Biochemist: The target is a nucleotidyltransferase family protein from Asaia.

Target sequence: MTGQECVLLVLGAGLSRRFGQDDKLEAVIGQRKLAHHLLGTVGNFNWQQKRVVHRASGNWHEAYDEAGFQSLINNAPERGLGASLALGITGLPPETRVLVCLADMPFISTDLVGTLRAASDAAPDQIFASHSPDYRGPPAVFPVSDLRTLDPDSENGARPLLRRARLIAATPDEIRDIDFREDAQEADHRMRQAEMASLARATGPAKTTREPSSQEKRHRQ

Starting minibinder: SYEYARIRLERAEAELARLRRKREAARARGGPDPDVEFDLEIALGVVAARRKEVDPSVTLEDVRRAKAELGFPDLPDGMEEVFAR

Modelled complex:
């Protein structure tokens, strides 16, 4: 089955409308840019191909280039997620399976990605999506043939496909996205507290660490 | 923090209100719109989770009742675990 792995598609061309003037993916959260947290997680797996869709501006995508991703520039980001999906699957055969991740979700776990891959391996013609009580969406696996049925100009993105996806349970915490500056501030605080708790464990008996209260996930807009 | 939880709840409630207006418009055009229904059910789950974070006394029955009023009587998988925290 080597070489029959999913194609990884990371989407990062959104306009950051709720983050103010800045591209949220360039913001440092904890020790890394927002977009770079996902890169560590997905780097634990083999992929048939790796692609990243991004805007022409900014430089967060350079770390993806260095990690072997094909860079795909969305010159019309106002067209929304559907246009980025259509661009991301350019040239792929219809039977190819694409695991889609969003670059603004810094908490995605290797367990979730691994579970999605395993489910798709067992049923390669099916759609799988991450699900929690307050979320249904990426990370998700789609056959290219299904993605090609989407209208790239529709504001609905992948919703027509997500309605019939088989659901993979995710914790609300691991599928949190960063959309507003307050989200970034809370995420930064949470990451710094986790680092402090790790240092405390290294110097003495384990103690209950302070974990930020997690609220999950709005729909993507 | 509590203040962050309140901000998230306000956002969730505003999105729910927006989707309810969108649902009404779709029904007036001969609805339902399946994409609006999909979004609305998810938005109800979001509001439920945010209310629980702000007010720990919120119960699963409160969630079920609120969802049922809008035509979504089933709790999503995993809500029980969210409420057990």
């Amino acid at each position: 089955m080597t070489g029959q792995e999913c194609v990884l598609l990371v989407l990062g061309a959104g306009l950051s409308r709720r983050f103010g003037q800045d591209d949220k993916l360039e913001a440092v959260i904890g020790q890394r840019k927002l977009a770079h947290h996902l890169l560590g997680t997905v780097g634990n797996f083999n992929w048939q191909q790796k692609r990243v869709v991004h805007r022409a501006s900014g430089n967060w995508h350079e770390a993806y280039d260095e990690a072997g991703f094909q860079s795909l520039i969305n010159n019309a980001p106002e067209r929304g997620l559907g246009a980025s999906l259509a661009l991301g699957i350019t040239g792929l055969p219809p039977e190819t399976r694409v695991l889609v991740c969003l670059a603004d979700m810094p908490f995605i776990s290797t367990d979730l990605v691994g579970t999605l891959r395993a489910a798709s391996d067992a049923a390669p013609d099916q759609i799988f999506a991450s699900h929690s009580p307050d979320y249904r969406g990426p990370p998700a696996v789609f056959p290219v043939s299904d993605l090609r049925t989407l209208d790239p100009d529709s504001e609905n993105g992948a919703r027509p496909l997500l309605r019939r996806a088989r659901l993979i349970a995710a914790t609300p915490d691991e599928i949190r996205d960063i959309d507003f500056r307050e989200d970034a501030q809370e995420a930064d605080h949470r990451m710094r507290q986790a680092e402090m708790a790790s240092l405390a464990r290294a110097t003495g008996p384990a103690k209950t660490t302070r974990e930020p209260s997690s609220q999950e996930k709005r729909h993507r807009q | 923090s509590y203040e962050y939880a309140r901000i998230r709840l306000e956002r969730a409630e505003a999105e729910l209100a927006r989707l309810r207006r969108k649902r009404e418009a779709a029904r007036a055009r001969g609805g339902p719109d399946p994409d609006v229904e999909f979004d609305l059910e998810i938005a109800l789950g979001v509001v439920a989770a945010r209310r629980k974070e702000v007010d720990p006394s919120v119960t699963l029955e409160d969630v079920r009742r609120a969802k049922a009023e809008l035509g979504f009587p089933d709790l999503p998988d995993g809500m029980e675990e969210v409420f057990a925290r």

All structures and binding outcomes here are computed, not measured.

The first round is Pro76Gly, in a binder loop. What does it do?

Structural biologist: The proline rests against the target's Pro133. With glycine the design ranks worse and cannot be placed reliably. Losing the rigid ring may loosen the loop.

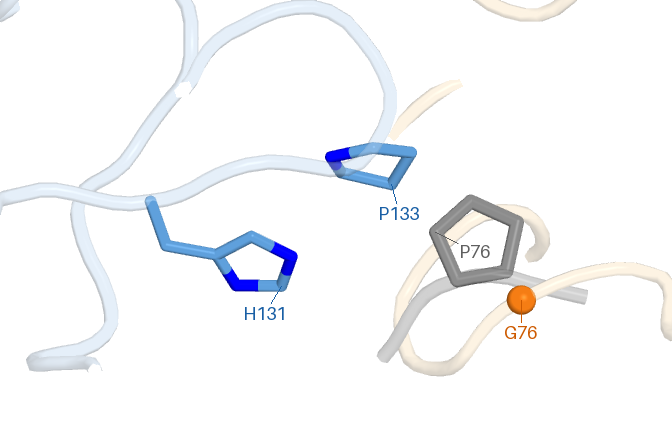
Pro76Gly near the target's His131 and Pro133, with the old side chain gray, the new one orange and target residues blue. Only one of the repeated predictions is pictured each time, with dashes for its possible hydrogen bonds; the description keeps to bonds found in a majority of the models.

Biochemist: What about Arg50Gln with Asp77Phe?

Structural biologist: Arg50, in the binder's second helix, forms a salt bridge with the target's Asp134, while the loop residue Asp77 grazes its His131, Ser132 and Pro133. The pair ranks far worse, leaving the binding mode uncertain. Either the lost charge pair or the added bulk could be responsible.

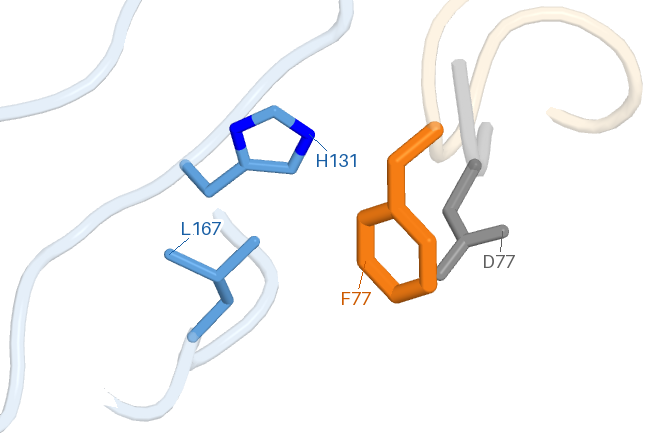
Asp77Phe with the target's His131 and Leu167.

Biochemist: And Ile7Arg, in the first helix?

Structural biologist: Ile7 only brushes the target's Glu182. Arginine ranks better and becomes the baseline. It lies along Glu182 and forms a salt bridge, probably a better match for this acidic patch. The binder shifts, and its Arg11 loses a bridge to the target's Asp183.

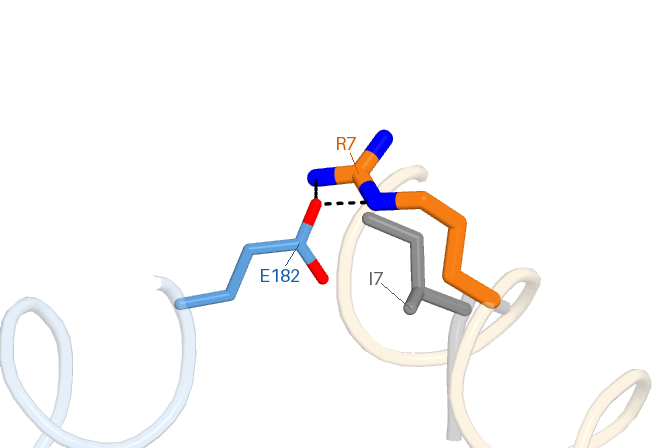
Ile7Arg beside the target's Glu182.

Biochemist: How does Phe38Ile fare, in the second helix?

Structural biologist: Phe38 nestles among the target's Arg136, Arg159, Leu162 and Arg163. Isoleucine ranks far worse, with no dependable placement. Being hydrophobic seems insufficient: a branched side chain lacks the flat face that suits neighboring arginines.

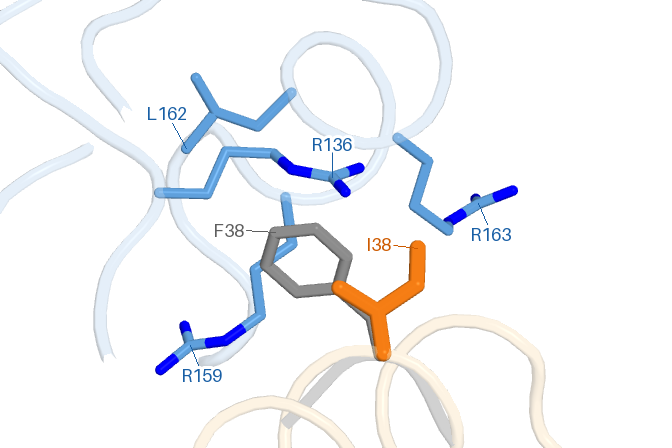
Phe38Ile laid onto the earlier design's pose, with the target's Arg136, Arg159, Leu162 and Arg163.

Biochemist: What happens with Asp35Gln, on the same helix?

Structural biologist: Asp35 hydrogen-bonds to the target's Asn156, touches its Arg159 and Pro160, and forms a salt bridge with its Arg163. The variant ranks far worse, and its position becomes unclear. A neutral amide cannot pair charges with Arg163, which may explain the drop.

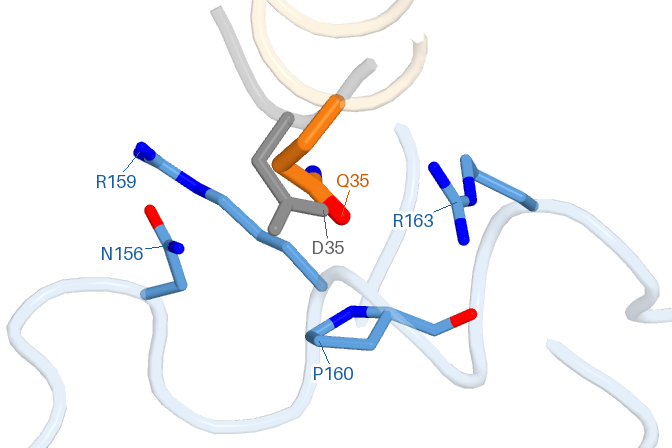
Asp35Gln with the target's Asn156, Arg159, Pro160 and Arg163.

Biochemist: And Arg11Phe, back in the first helix?

Structural biologist: Arg11 leans on the target's Phe180 and pairs with its Glu182. Phenylalanine ranks far worse and yields no trustworthy arrangement. A ring might cover Phe180, but the positive charge appears to be needed too.

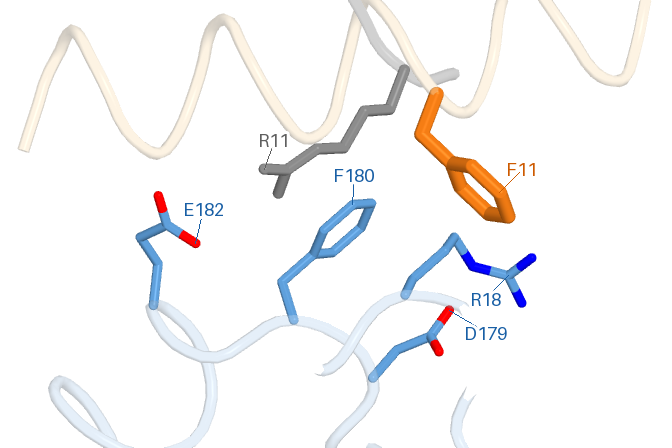
Arg11Phe with the target's Arg18, Asp179, Phe180 and Glu182.

Biochemist: What does Met79Trp do, in the fourth helix?

Structural biologist: Met79 sits against the target's Pro133. The ranking is about the same, so the baseline stays. Tryptophan keeps that contact while the binder's Pro76 loses its own, suggesting room for bulk but little reward.

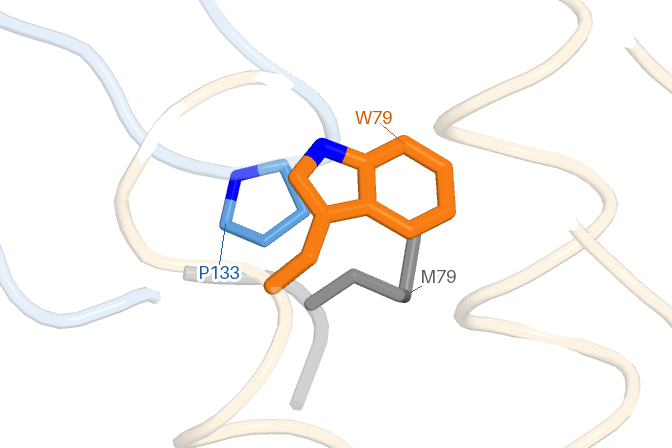
Met79Trp beside the target's Pro133.

Biochemist: How about Phe38Glu?

Structural biologist: This replaces the ring lying among the target's Leu162 and surrounding arginines. It ranks far worse, with no convincing docked position. Although the site is positively charged, an acid apparently cannot replace the ring's broad surface.

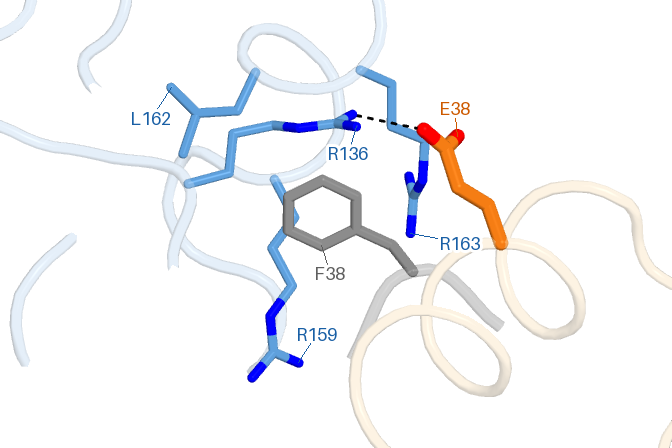
Phe38Glu with the target's Arg136, Arg159, Leu162 and Arg163.

Biochemist: And Phe38Trp?

Structural biologist: The same ring, in the same arginine-lined site, gives way to a larger one. The design ranks about level with the baseline, which stays. Tryptophan keeps all of Phe38's partners, and the binder's Glu41 gains a salt bridge to the target's Arg136. Together with isoleucine and glutamate, this points to an aromatic preference.

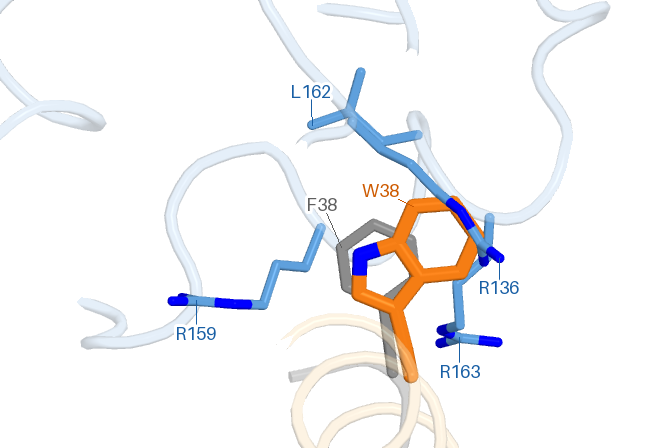
Phe38Trp with the target's Arg136, Arg159, Leu162 and Arg163.

Biochemist: What comes of Val46Ala with Ala49Met, both in the second helix?

Structural biologist: Val46 contacts the target's Asp134, which Ala49 scarcely reaches. Together they rank better, and both are carried forward. Ala46 makes only glancing contact, while Met49 spans the target's Pro133, Asp134 and Pro172. The binder shifts, bringing its Ile42 against Asp134 and its Val82 against Pro172, while Pro76 leaves Pro133. Covering the prolines plausibly helps, but neither substitution can be credited alone.

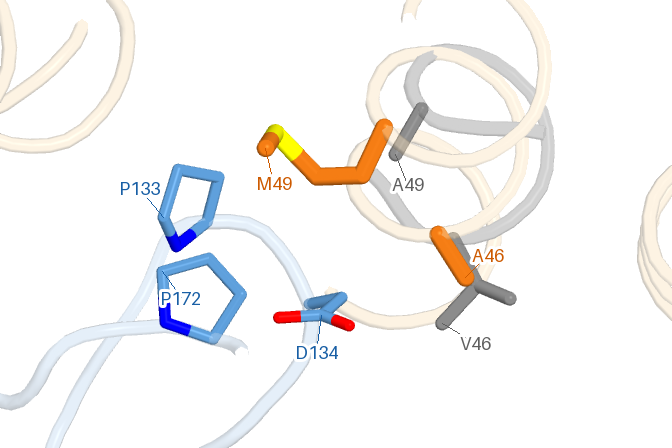
Ala49Met and Val46Ala with the target's Pro133, Asp134 and Pro172.

Biochemist: What about Arg11Glu?

Structural biologist: Arg11 still meets the target's Phe180 and Glu182. Reversing its charge ranks far worse. Glutamate finds no lasting partner, and the binder's Tyr4 loses contacts with the target's Arg176, Asp183 and Glu186. As with phenylalanine, the missing positive charge is a likely cause, perhaps compounded by repulsion.

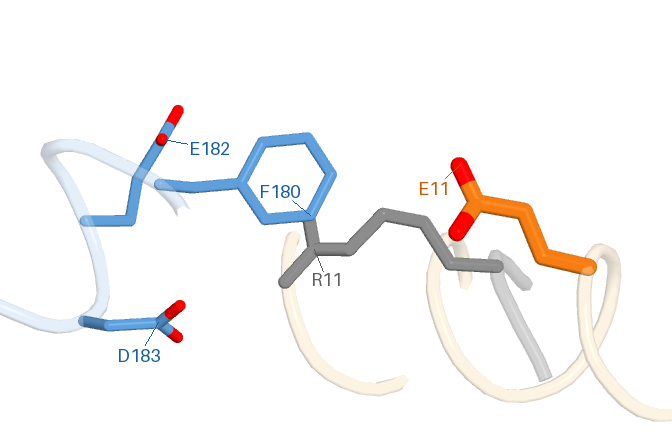
Arg11Glu with the target's Phe180, Glu182 and Asp183.

Biochemist: And Asp39Gln with Met49Phe?

Structural biologist: In the second helix, Asp39 forms a salt bridge with the target's Arg159, and Met49 covers its Pro133, Asp134 and Pro172. This combination ranks far worse. Gln39 reaches Arg159 with a hydrogen bond instead, and Phe49 misses Pro133. Other contacts rearrange too, so the blame cannot be assigned to either change.

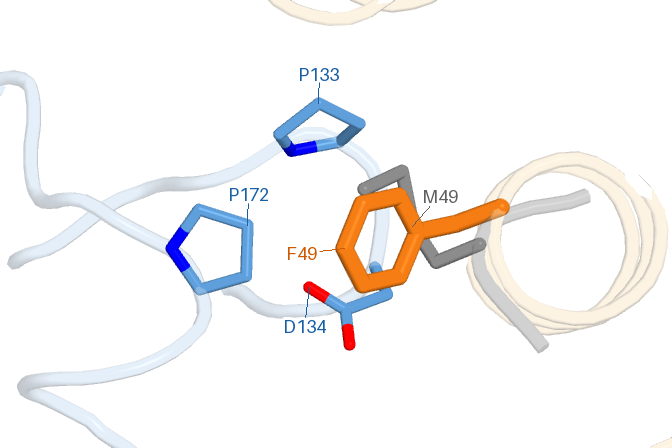
Met49Phe with the target's Pro133, Asp134 and Pro172.

Biochemist: How do Tyr4Val and Arg7Ser fare in the first helix?

Structural biologist: Tyr4 hydrogen-bonds to the target's Arg176 and Asp183 and lies against its Glu182 and Glu186, while Arg7 pairs with Glu182. The result ranks far worse. Val4 retains only Glu182, and Ser7 has no stable contact. The binder's Arg8 gains a bridge to Glu186, apparently too little to offset shortening both side chains.

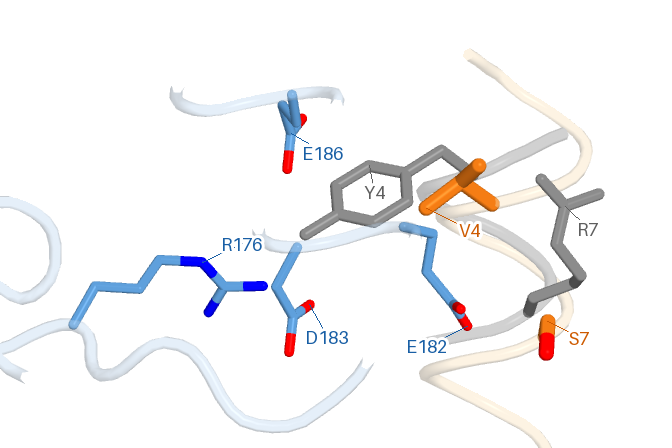
Tyr4Val and Arg7Ser with the target's Arg176, Glu182, Asp183 and Glu186.

Biochemist: What about Asp35Glu with Met79Phe?

Structural biologist: Asp35 has its hydrogen bond to the target's Asn156 and its bridge to Arg163, and Met79 now touches the target's His131, Ser132 and Pro133. The ranking hardly moves, and neither is kept. Glu35 loses the hydrogen bond but preserves the bridge, and Phe79 retains just Pro133. Set beside Asp35Gln, this suggests that charge matters more than length at 35.

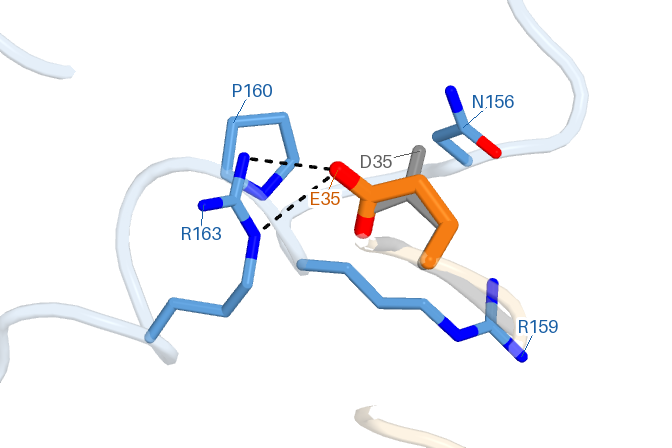
Asp35Glu with the target's Asn156, Arg159, Pro160 and Arg163.

Biochemist: And Gly45Asn, in the second helix?

Structural biologist: Gly45 makes only faint contact with the target's Pro133 and Asp134. Asparagine ranks far better and joins the baseline. It fits against both and hydrogen-bonds to the backbone of Pro133, probably filling a gap with a well-placed polar group. The binder's Arg11 and Lys22 also gain bridges to the target's Asp183 and Glu155, respectively, though its Ile42 leaves Tyr135 and its Val82 leaves Pro172.

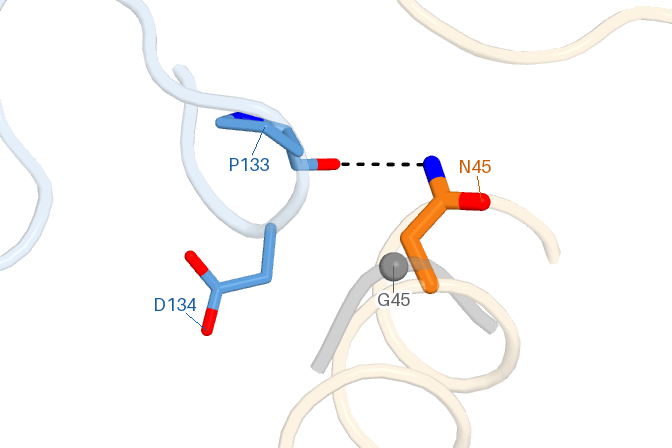
Gly45Asn with the target's Pro133 and Asp134.

Biochemist: What does Pro56Leu do, in a binder loop?

Structural biologist: Pro56 has no consistent contact with the target. The substitution ranks far worse. Leucine makes none either, but the binder's Asn45 and Ala46 lose their packing against the target's Asp134, and Pro76 leaves its Pro133. The effect looks indirect, perhaps through the loop's shape.

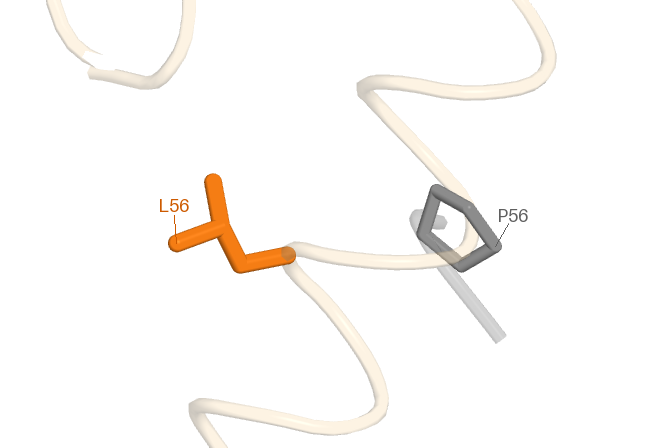
Pro56Leu, with the old binder laid onto the new pose and no target residue close enough to draw.

Biochemist: And Tyr2Arg, at the start of the first helix?

Structural biologist: Tyr2 has no regular partner on the target. Arginine ranks much the same and is not kept. It finds no partner either, and the binder's Val82 slips off the target's Pro133 at no apparent cost.

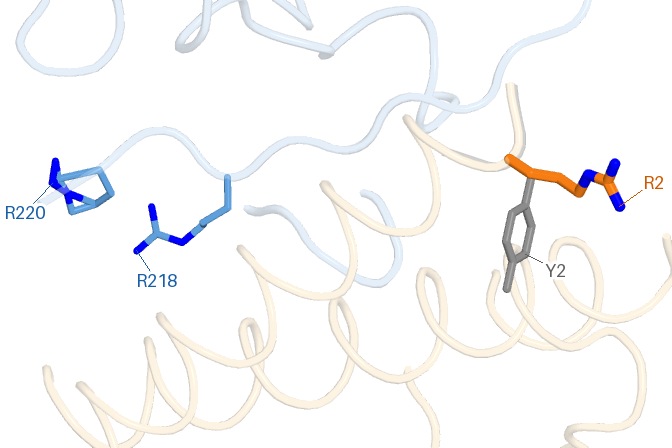
Tyr2Arg with the target's Arg218 and Arg220.

Biochemist: How about Asp39Trp?

Structural biologist: Asp39 still pairs with the target's Arg159. Tryptophan ranks worse. It spreads over the target's Arg136, Arg159 and Leu162 but forfeits the salt bridge, and the binder's Arg11 loses its bridges to Glu182 and Asp183. Extra surface seems a poor trade for the charge, which the Gln39 design also lacks.

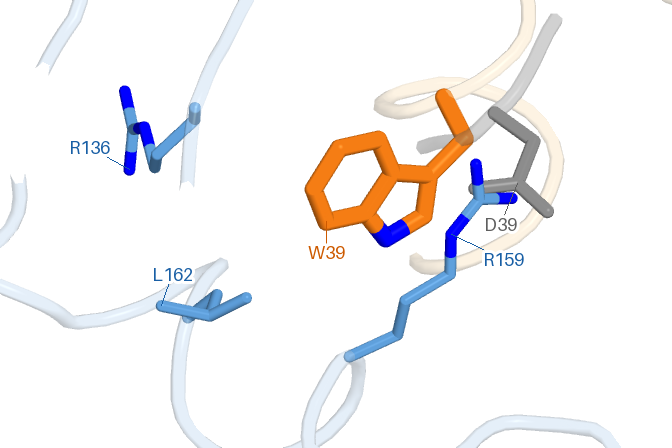
Asp39Trp with the target's Arg136, Arg159 and Leu162.

Biochemist: Which design comes out best overall?

Structural biologist: The one carrying Ile7Arg, Gly45Asn, Val46Ala and Ala49Met. It ranks far better than the start, and its interface is predicted with confidence.

Final sequence: SYEYARRRLERAEAELARLRRKREAARARGGPDPDVEFDLEIALNAVAMRRKEVDPSVTLEDVRRAKAELGFPDLPDGMEEVFAR

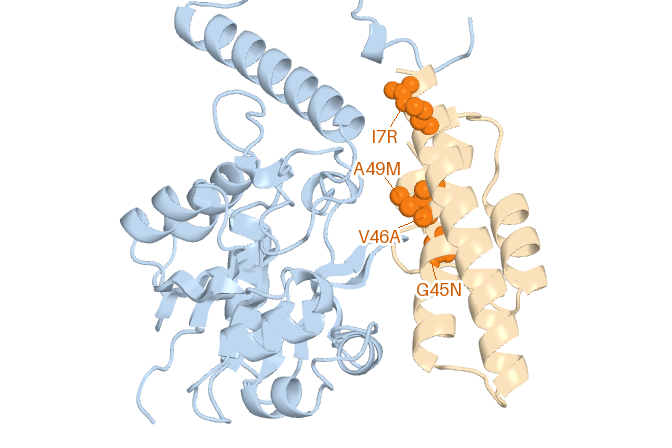
The final complex, with the target pale blue, the binder pale orange and side chains that differ from the start as orange spheres.

Biochemist: So what does this target want from a binder?

Structural biologist: At the target's acidic patch around Glu182 and Asp183, the predictions favor arginines at binder positions 7 and 11, alongside Tyr4. At its basic patch around Arg159 and Arg163, they favor an aromatic ring at 38, phenylalanine or tryptophan, flanked by acids at 35 and 39.

Around the target's Pro133, Asp134 and Pro172, they favor asparagine at 45 to reach the backbone, and Ala46 with Met49. Arg50 supplies a salt bridge there, although its value, like Tyr4's, is never tested alone. Positions 2 and 79 appear tolerant.

The predictions argue against removing the paired charges, putting a non-aromatic side chain at 38, or replacing the binder's loop prolines at 56 and 76, even where a proline makes no steady contact with the target.